# A nanobody against a periplasmic molybdate-transport protein

The nanobody covers a patch of short, valine-rich strands edged by polar and acidic side chains. This surface belongs to the periplasmic component of the ABC-type molybdate transport system from Candidatus Regiella insecticola.

Target sequence: MFSMKGKGMKYPWAKWILGIALAYAWGVPAIAEGKITVFAAVSLTNALKDISKQYQMETQIEVVVLYDSSFKLAKKIAEEETLADLFISADQQSMDYLAEKESIIAASRYTLLSNELVLVAPIDNNIYNVAIDKQTNWKNLLDGGLLALGDFDHVPAGIYAKQALEYWEAWPMLEQKIVRTNNVRATLALVELAKVPLGIVYGSDAITTDRVRVVGVFPDQSHKPIEYPMAIINGHDNPNVNAFYAYLKSPTASTIFKNNGFSVVKK

Starting nanobody: QLQLVESGGGLVQAGGSLRLSCTASGSAFALGWFRQGPGKEREFVAYIIWRYGLTYYADSVKGRFTISRDNAKNTLYLQMNSLKSEDTAVYYCAASLTSNLKRWDVWGKGTRVTVSS

Modelled complex:
Amino acid sequence: MFSMKGKGMKYPWAKWILGIALAYAWGVPAIAEGKITVFAAVSLTNALKDISKQYQMETQIEVVVLYDSSFKLAKKIAEEETLADLFISADQQSMDYLAEKESIIAASRYTLLSNELVLVAPIDNNIYNVAIDKQTNWKNLLDGGLLALGDFDHVPAGIYAKQALEYWEAWPMLEQKIVRTNNVRATLALVELAKVPLGIVYGSDAITTDRVRVVGVFPDQSHKPIEYPMAIINGHDNPNVNAFYAYLKSPTASTIFKNNGFSVVKK
Amino acid sequence: QLQLVESGGGLVQAGGSLRLSCTASGSAFALGWFRQGPGKEREFVAYIIWRYGLTYYADSVKGRFTISRDNAKNTLYLQMNSLKSEDTAVYYCAASLTSNLKRWDVWGKGTRVTVSS
């Protein structure tokens, strides 16, 4: 059999075997060749930073997270070669797109979290407890100012906000009084700086700062469910990714998500 | 399964004060107080949205009743001041598991408050 060593018997597992063998032979700690790349919705930034840090401390496996809007990340995964192992979306629609493109392991799709849509005011504002319903006096609350929300053409939080305002029949009056932002954290920043009297963000965004106050919660029936599905990317279900995926469902991760203002979905 | 246990009911003279407690065995989106007086339908008293501390009151109790929470003890309170004979009722702790606050999913057994003249 002619030089079959030369046929590039460089199986991925052979690289692992070689690396492990060298580490043991020289007394060097095992090299952690596994790292996990996560593409995640920007609203998950604080929670995943804490989770990734805890996981790295417990396992020595590096977790790298890239944050952007969920649909932009989904398009990148489907249309480009990426290093993404795991995708965590702020909506089902972005995950549906990846599923339709056959970019995910369908059996790994799991709705991990939910969130609340909230009305926030600057902390030094005299707005406190707003009942959000059909009788809400938006004109009086705004007092000549503008309402900040994410761009309702493509920012999930802005889309949810429009749904809620339409449900309460407030949208026609408010449509001309909106500041549109590029993402939910930009909306939060406008409220933090008191550039607007009110903004609409997620509950998880509002608790990241002491410069805003939650003054009302949009009832669940006024918008589509705010859900955070996760899934493993096709071809990326190796042992390290599977372990981190399971960790995201663990009691430890659930506590971190809850401390960051998310609700953990029971399933 | 979430359970709610009320305490603190009793007999009190008009103008007096009483504090009700409700301990929850788990998490809820909102906890609140409802009451049912003799021959009356159950009515809303007050609720708090747990995560944010947002409080809401029925008009009949504003300025006299204060709803509050203790996160560490997972306990809801109702401080009732300037009590009137009309406040005589069985007071129920209730929980909503979602932000649909037209629905209250879990109820305690109630605690009786009697206000004598």

Every structure and binding outcome here is computed, not measured. Numbering runs sequentially along each chain, without an antibody scheme. Each step mutates the parent sequence, meaning the best design so far.

## Step 1: Tyr52Lys/Thr55Val/Asn100Ser

The binder with Tyr52Lys/Thr55Val/Asn100Ser is predicted to underperform the starting sequence by a wide margin. It cannot be placed reliably, so only the old contacts guide us.

Binder Tyr52 hydrogen-bonds to target Glu116 and lies against Val118, Gly203, Val214 and Val217, a greasy setting that probably suits lysine poorly. Valine also lacks the hydroxyl that Thr55 offers target Asn129, and serine shortens the side chain resting on target Gln221. None of these mutations is kept.

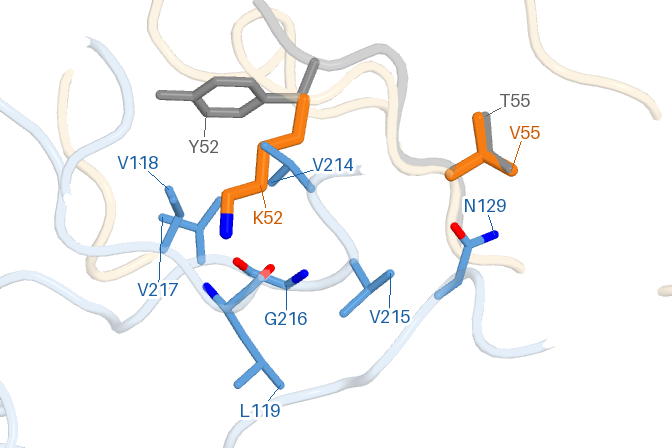
Tyr52Lys/Thr55Val overlaid on the parent's pose, with old side chains gray, new ones orange, and target residues including Val118, Asn129 and Val217 blue. Throughout, dashed lines are the polar contacts of just the one model drawn; a bond that most other predictions lack is treated as absent in the text.

## Step 2: Thr98Asn/Ser99Tyr/Lys102Glu

Binding after Thr98Asn/Ser99Tyr/Lys102Glu is predicted to be stronger. Where Ser99 reached only target Pro219 and Asp220, tyrosine spreads across Val217, Phe218 and Pro219 and bonds to Asp220 backbone to backbone. Binder Glu102 now meets target Gln221, and binder Leu101 reaches Pro219, while residue 98 still only grazes Asp220.

The added packing plausibly outweighs losing Tyr52's contact with target Gly203 and Thr55's side-chain bond to target Asn129, though no single mutation can take the credit. All three enter the parent sequence.

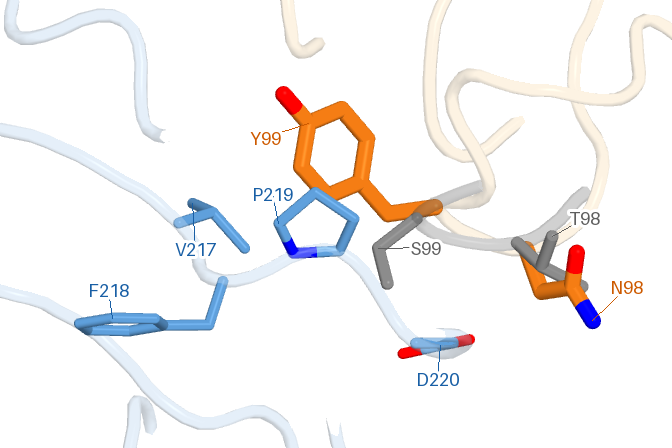
Ser99Tyr/Thr98Asn beside target Val217, Phe218, Pro219 and Asp220.

## Step 3: Leu54Tyr

Under Leu54Tyr, predicted affinity for the target drops sharply. Leucine lies along the target strand at Val214, Val215 and Gly216. The variant has no trustworthy pose, but a long, rigid ring may simply not fit there. Leucine stays.

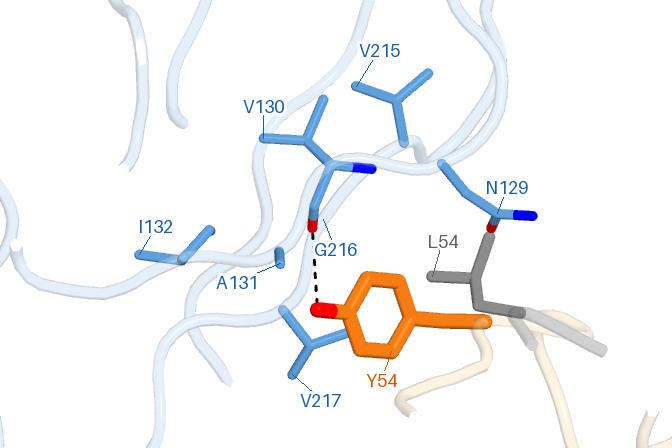
Leu54Tyr with target Asn129 to Ile132 and Val215 to Val217.

## Step 4: Leu54Val/Tyr99Ser

Leu54Val/Tyr99Ser is expected to be detrimental to binding relative to the parent sequence. Val54 keeps target Val214 and touches Asn129 but gives up Val215 and Gly216. Ser99 bonds to the backbone of target Asp220 without replacing the ring's packing. Binder Tyr56 and Leu101 also lose target Ala131 and Pro219, respectively. The smaller side chains seem to cover too little surface, and both are dropped.

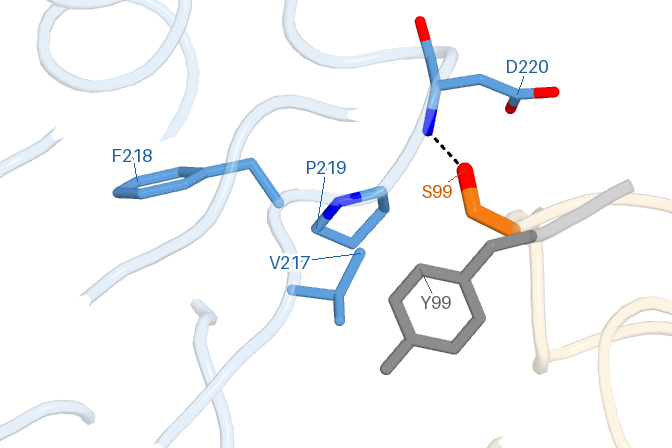
Tyr99Ser beside target Val217 through Asp220.

## Step 5: Ile49Phe/Leu54Val

Set against the parent sequence, the Ile49Phe/Leu54Val variant is predicted to bind far worse. Phe49 touches target Val217 as isoleucine did, but binder Phe29 loses its own contact there, perhaps crowded out. Val54 reaches target Val214 and Val215 but not Gly216. Either mutation could contribute, and neither is retained.

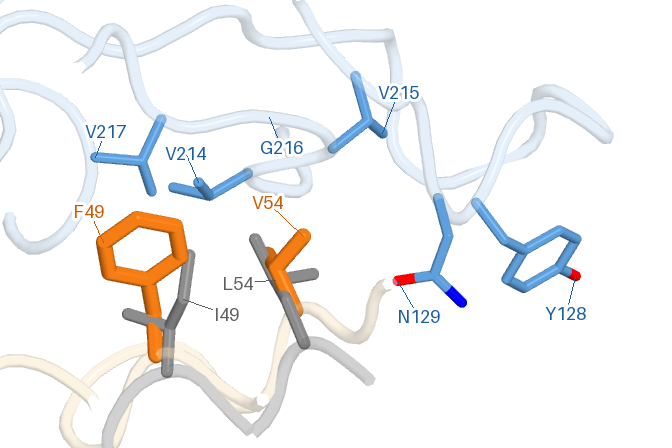
Leu54Val/Ile49Phe with target Asn129 and Val214 through Val217.

## Step 6: Leu54Asn

The binder with Leu54Asn is computed to fall far short of the parent sequence. Asparagine hydrogen-bonds to target Asn129 and the Val214 backbone, and binder Thr55 regains its side-chain bond to Asn129. Leucine's packing is gone, however. The two residues are similar in size, which suggests that hydrogen bonds, formed in competition with water, cannot replace a nonpolar fit here. Leucine remains.

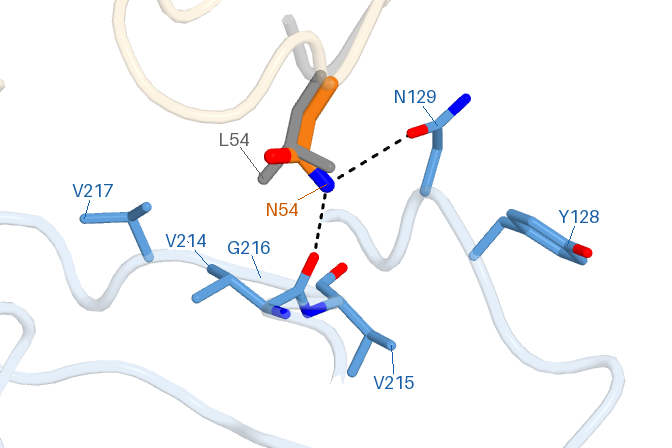
Leu54Asn with target Tyr128, Asn129 and Val214 through Val217.

## Step 7: Ile49Val/Leu54Arg/Tyr99Val

Modelled binding after Ile49Val/Leu54Arg/Tyr99Val is much weaker. No dependable pose emerges. Presumably it is costly to trim two side chains that cover target Val217 while bringing a charge up to the same strand. The parent sequence stands.

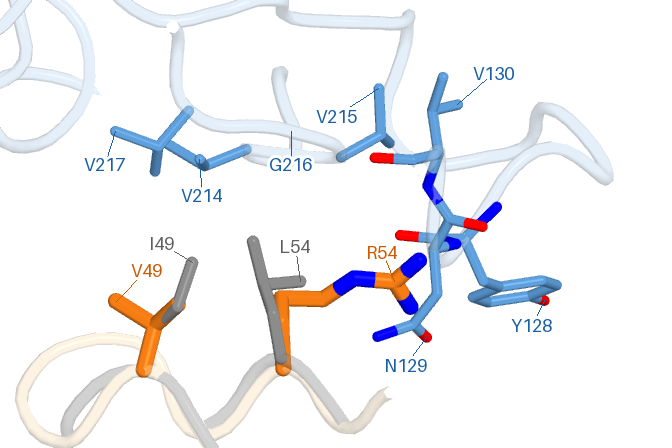
Leu54Arg/Ile49Val overlaid on the parent's pose, near target Asn129 and Val214 through Val217.

## Step 8: Leu101Pro

Under Leu101Pro, predicted affinity goes up. Proline rests on target Pro219 just as leucine did, and the neighbouring binder Asn100 gains a hydrogen bond to target Gln221. Because proline restricts the backbone, it may hold this loop in a shape that suits the target. It is carried forward.

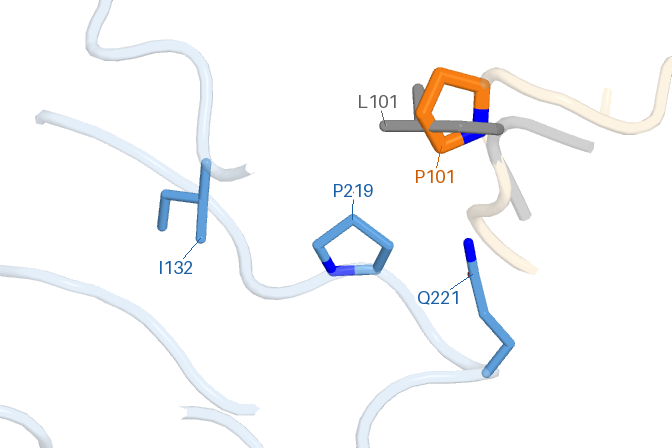
Leu101Pro with target Ile132, Pro219 and Gln221.

## Step 9: Arg51Ala/Tyr99Ser

Arg51Ala/Tyr99Ser is expected to be highly detrimental to binding. Arg51 forms a salt bridge with target Glu116 and a hydrogen bond to the Gly261 backbone, and alanine supplies neither. Ser99 again gives up the ring's packing. Binder Tyr52 also stops leaning on Glu116, and Asn100 loses its bond to target Gln221. The damage is probably shared between the two sites, and the pair is discarded.

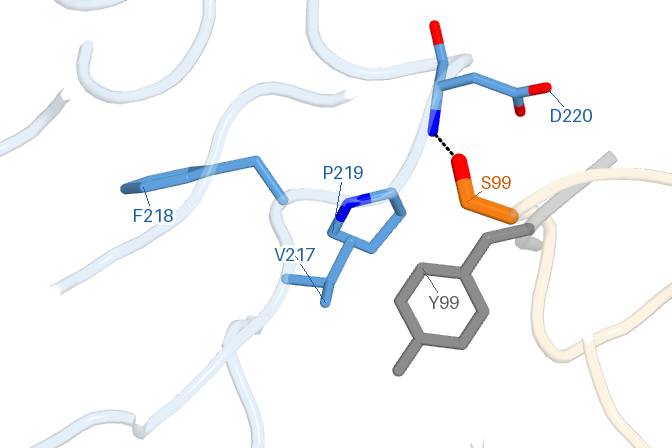
Tyr99Ser with target Val217, Phe218, Pro219 and Asp220.

## Step 10: Arg51Lys/Ser96Ala

Compared with the parent sequence, the Arg51Lys/Ser96Ala variant is predicted to bind better. Lysine preserves both the salt bridge to target Glu116 and the bond to the Gly261 backbone. Binder residue 96 makes no lasting target contact before or after, so the contacts do not explain the gain. Both mutations join the parent sequence.

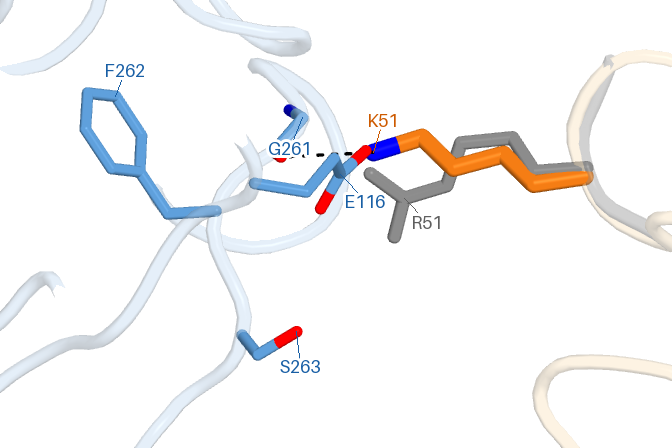
Arg51Lys with target Glu116, Gly261, Phe262 and Ser263.

## Step 11: Tyr56Thr

The binder with Tyr56Thr is predicted to underperform the parent sequence. Tyrosine lies across the target loop of Asn129, Val130 and Ala131, hydrogen-bonding to the Val130 backbone. Threonine also carries a hydroxyl but appears too short to engage the loop. Binder Thr55 recovers its side-chain bond to Asn129, evidently without making up the loss. Tyrosine is kept.

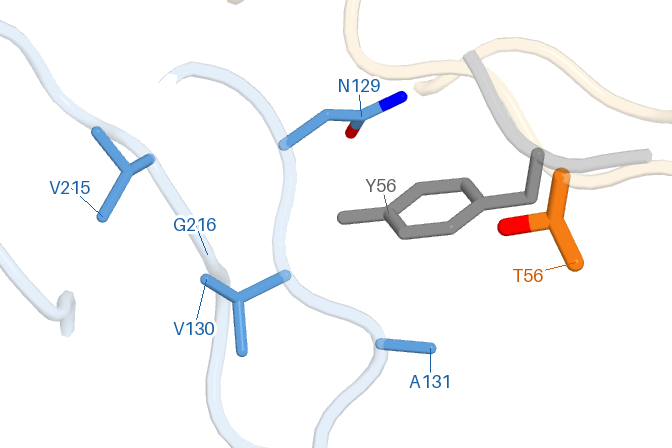
Tyr56Thr with target Asn129, Val130 and Ala131.

## Step 12: Asn98Thr/Tyr99Ser/Arg103Tyr

Computed binding after Asn98Thr/Tyr99Ser/Arg103Tyr is weaker. Binder residue 98 only brushes target Asp220 in either form, and residue 103 has no stable target partner. Ser99 hydrogen-bonds to Asp220, but the packing on target Val217 through Pro219 disappears, and binder Phe29 loses target Glu116. The missing ring is the likeliest cause, although it is not isolated here. The parent sequence is unchanged.

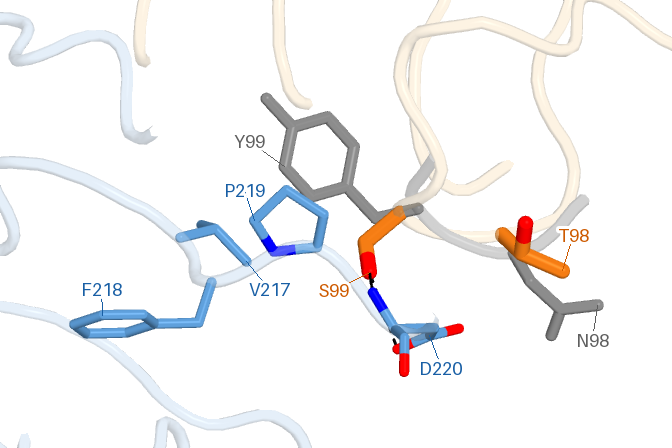
Tyr99Ser/Asn98Thr beside target Val217 through Asp220.

## Step 13: Tyr56Val/Asn100Leu/Pro101Ala

Under Tyr56Val/Asn100Leu/Pro101Ala, modelled affinity falls steeply. Val56 lets go of the target loop around Val130, and Leu100 exchanges its hold on target Gln221 for contact with Asp220. Ala101 still touches target Pro219 and adds a backbone hydrogen bond to Gln221, but may leave the binder loop more flexible. These effects cannot be separated, and all three mutations are dropped.

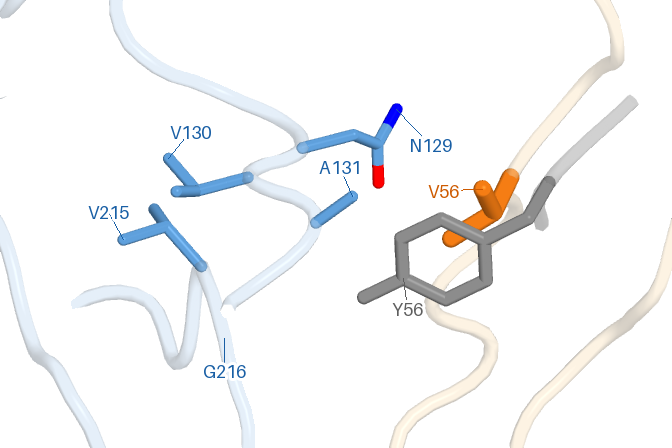
Tyr56Val with target Asn129 to Ala131, Val215 and Gly216.

## Step 14: Leu54Phe/Tyr99Arg/Asn100Tyr

Leu54Phe/Tyr99Arg/Asn100Tyr is expected to harm binding severely. The pose is too uncertain to read new contacts from. Phenylalanine may fit poorly against the target strand, while the other mutations replace the binder's partners for target Phe218 and Gln221. The parent sequence is retained.

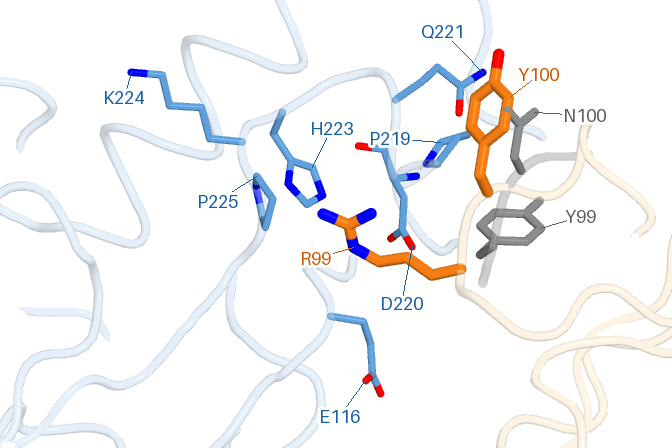
Tyr99Arg/Asn100Tyr overlaid on the parent's pose, near target Glu116, Pro219, Asp220 and Gln221.

## The final design and what the target wants

The best design is the one from step 10. It carries Arg51Lys/Ser96Ala/Thr98Asn/Ser99Tyr/Leu101Pro/Lys102Glu and is predicted to bind far better than the start, with a confidently modelled interface.

Final nanobody: QLQLVESGGGLVQAGGSLRLSCTASGSAFALGWFRQGPGKEREFVAYIIWKYGLTYYADSVKGRFTISRDNAKNTLYLQMNSLKSEDTAVYYCAAALNYNPERWDVWGKGTRVTVSS

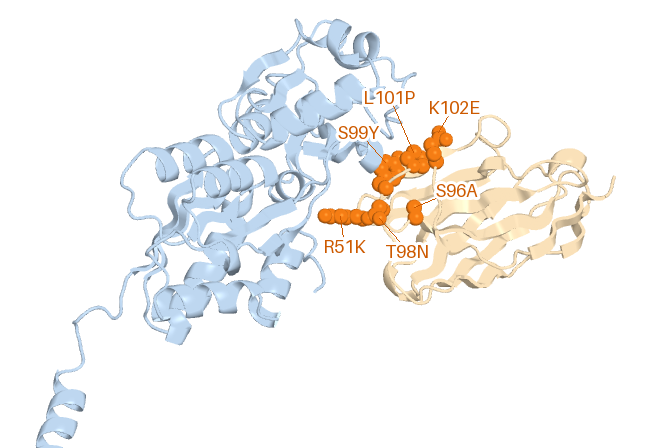
The final complex, with the target pale blue, the binder pale orange, and side chains that differ from the start as orange spheres.

The predictions favor close nonpolar coverage of target Val214 through Pro219, supplied by binder Phe29, Ile49, Tyr52, Leu54, Tyr99 and Pro101. Position 54 gives the clearest lesson: tyrosine and asparagine each do much worse than leucine as single mutations, and every combination replacing it also loses. Proline at 101 helps by itself, beside an Asn100 that bonds to target Gln221. The evidence for Ile49, Tyr52 and Tyr99 comes only from combined mutations, and Phe29 is untested.

Around that core, the models favor a positive side chain at binder position 51, facing target Glu116, and a tyrosine at 56 that can reach the target loop around Val130. They disfavor shrinking the interface tyrosines, putting bulk or charge at 54, and trading nonpolar packing for extra hydrogen bonds.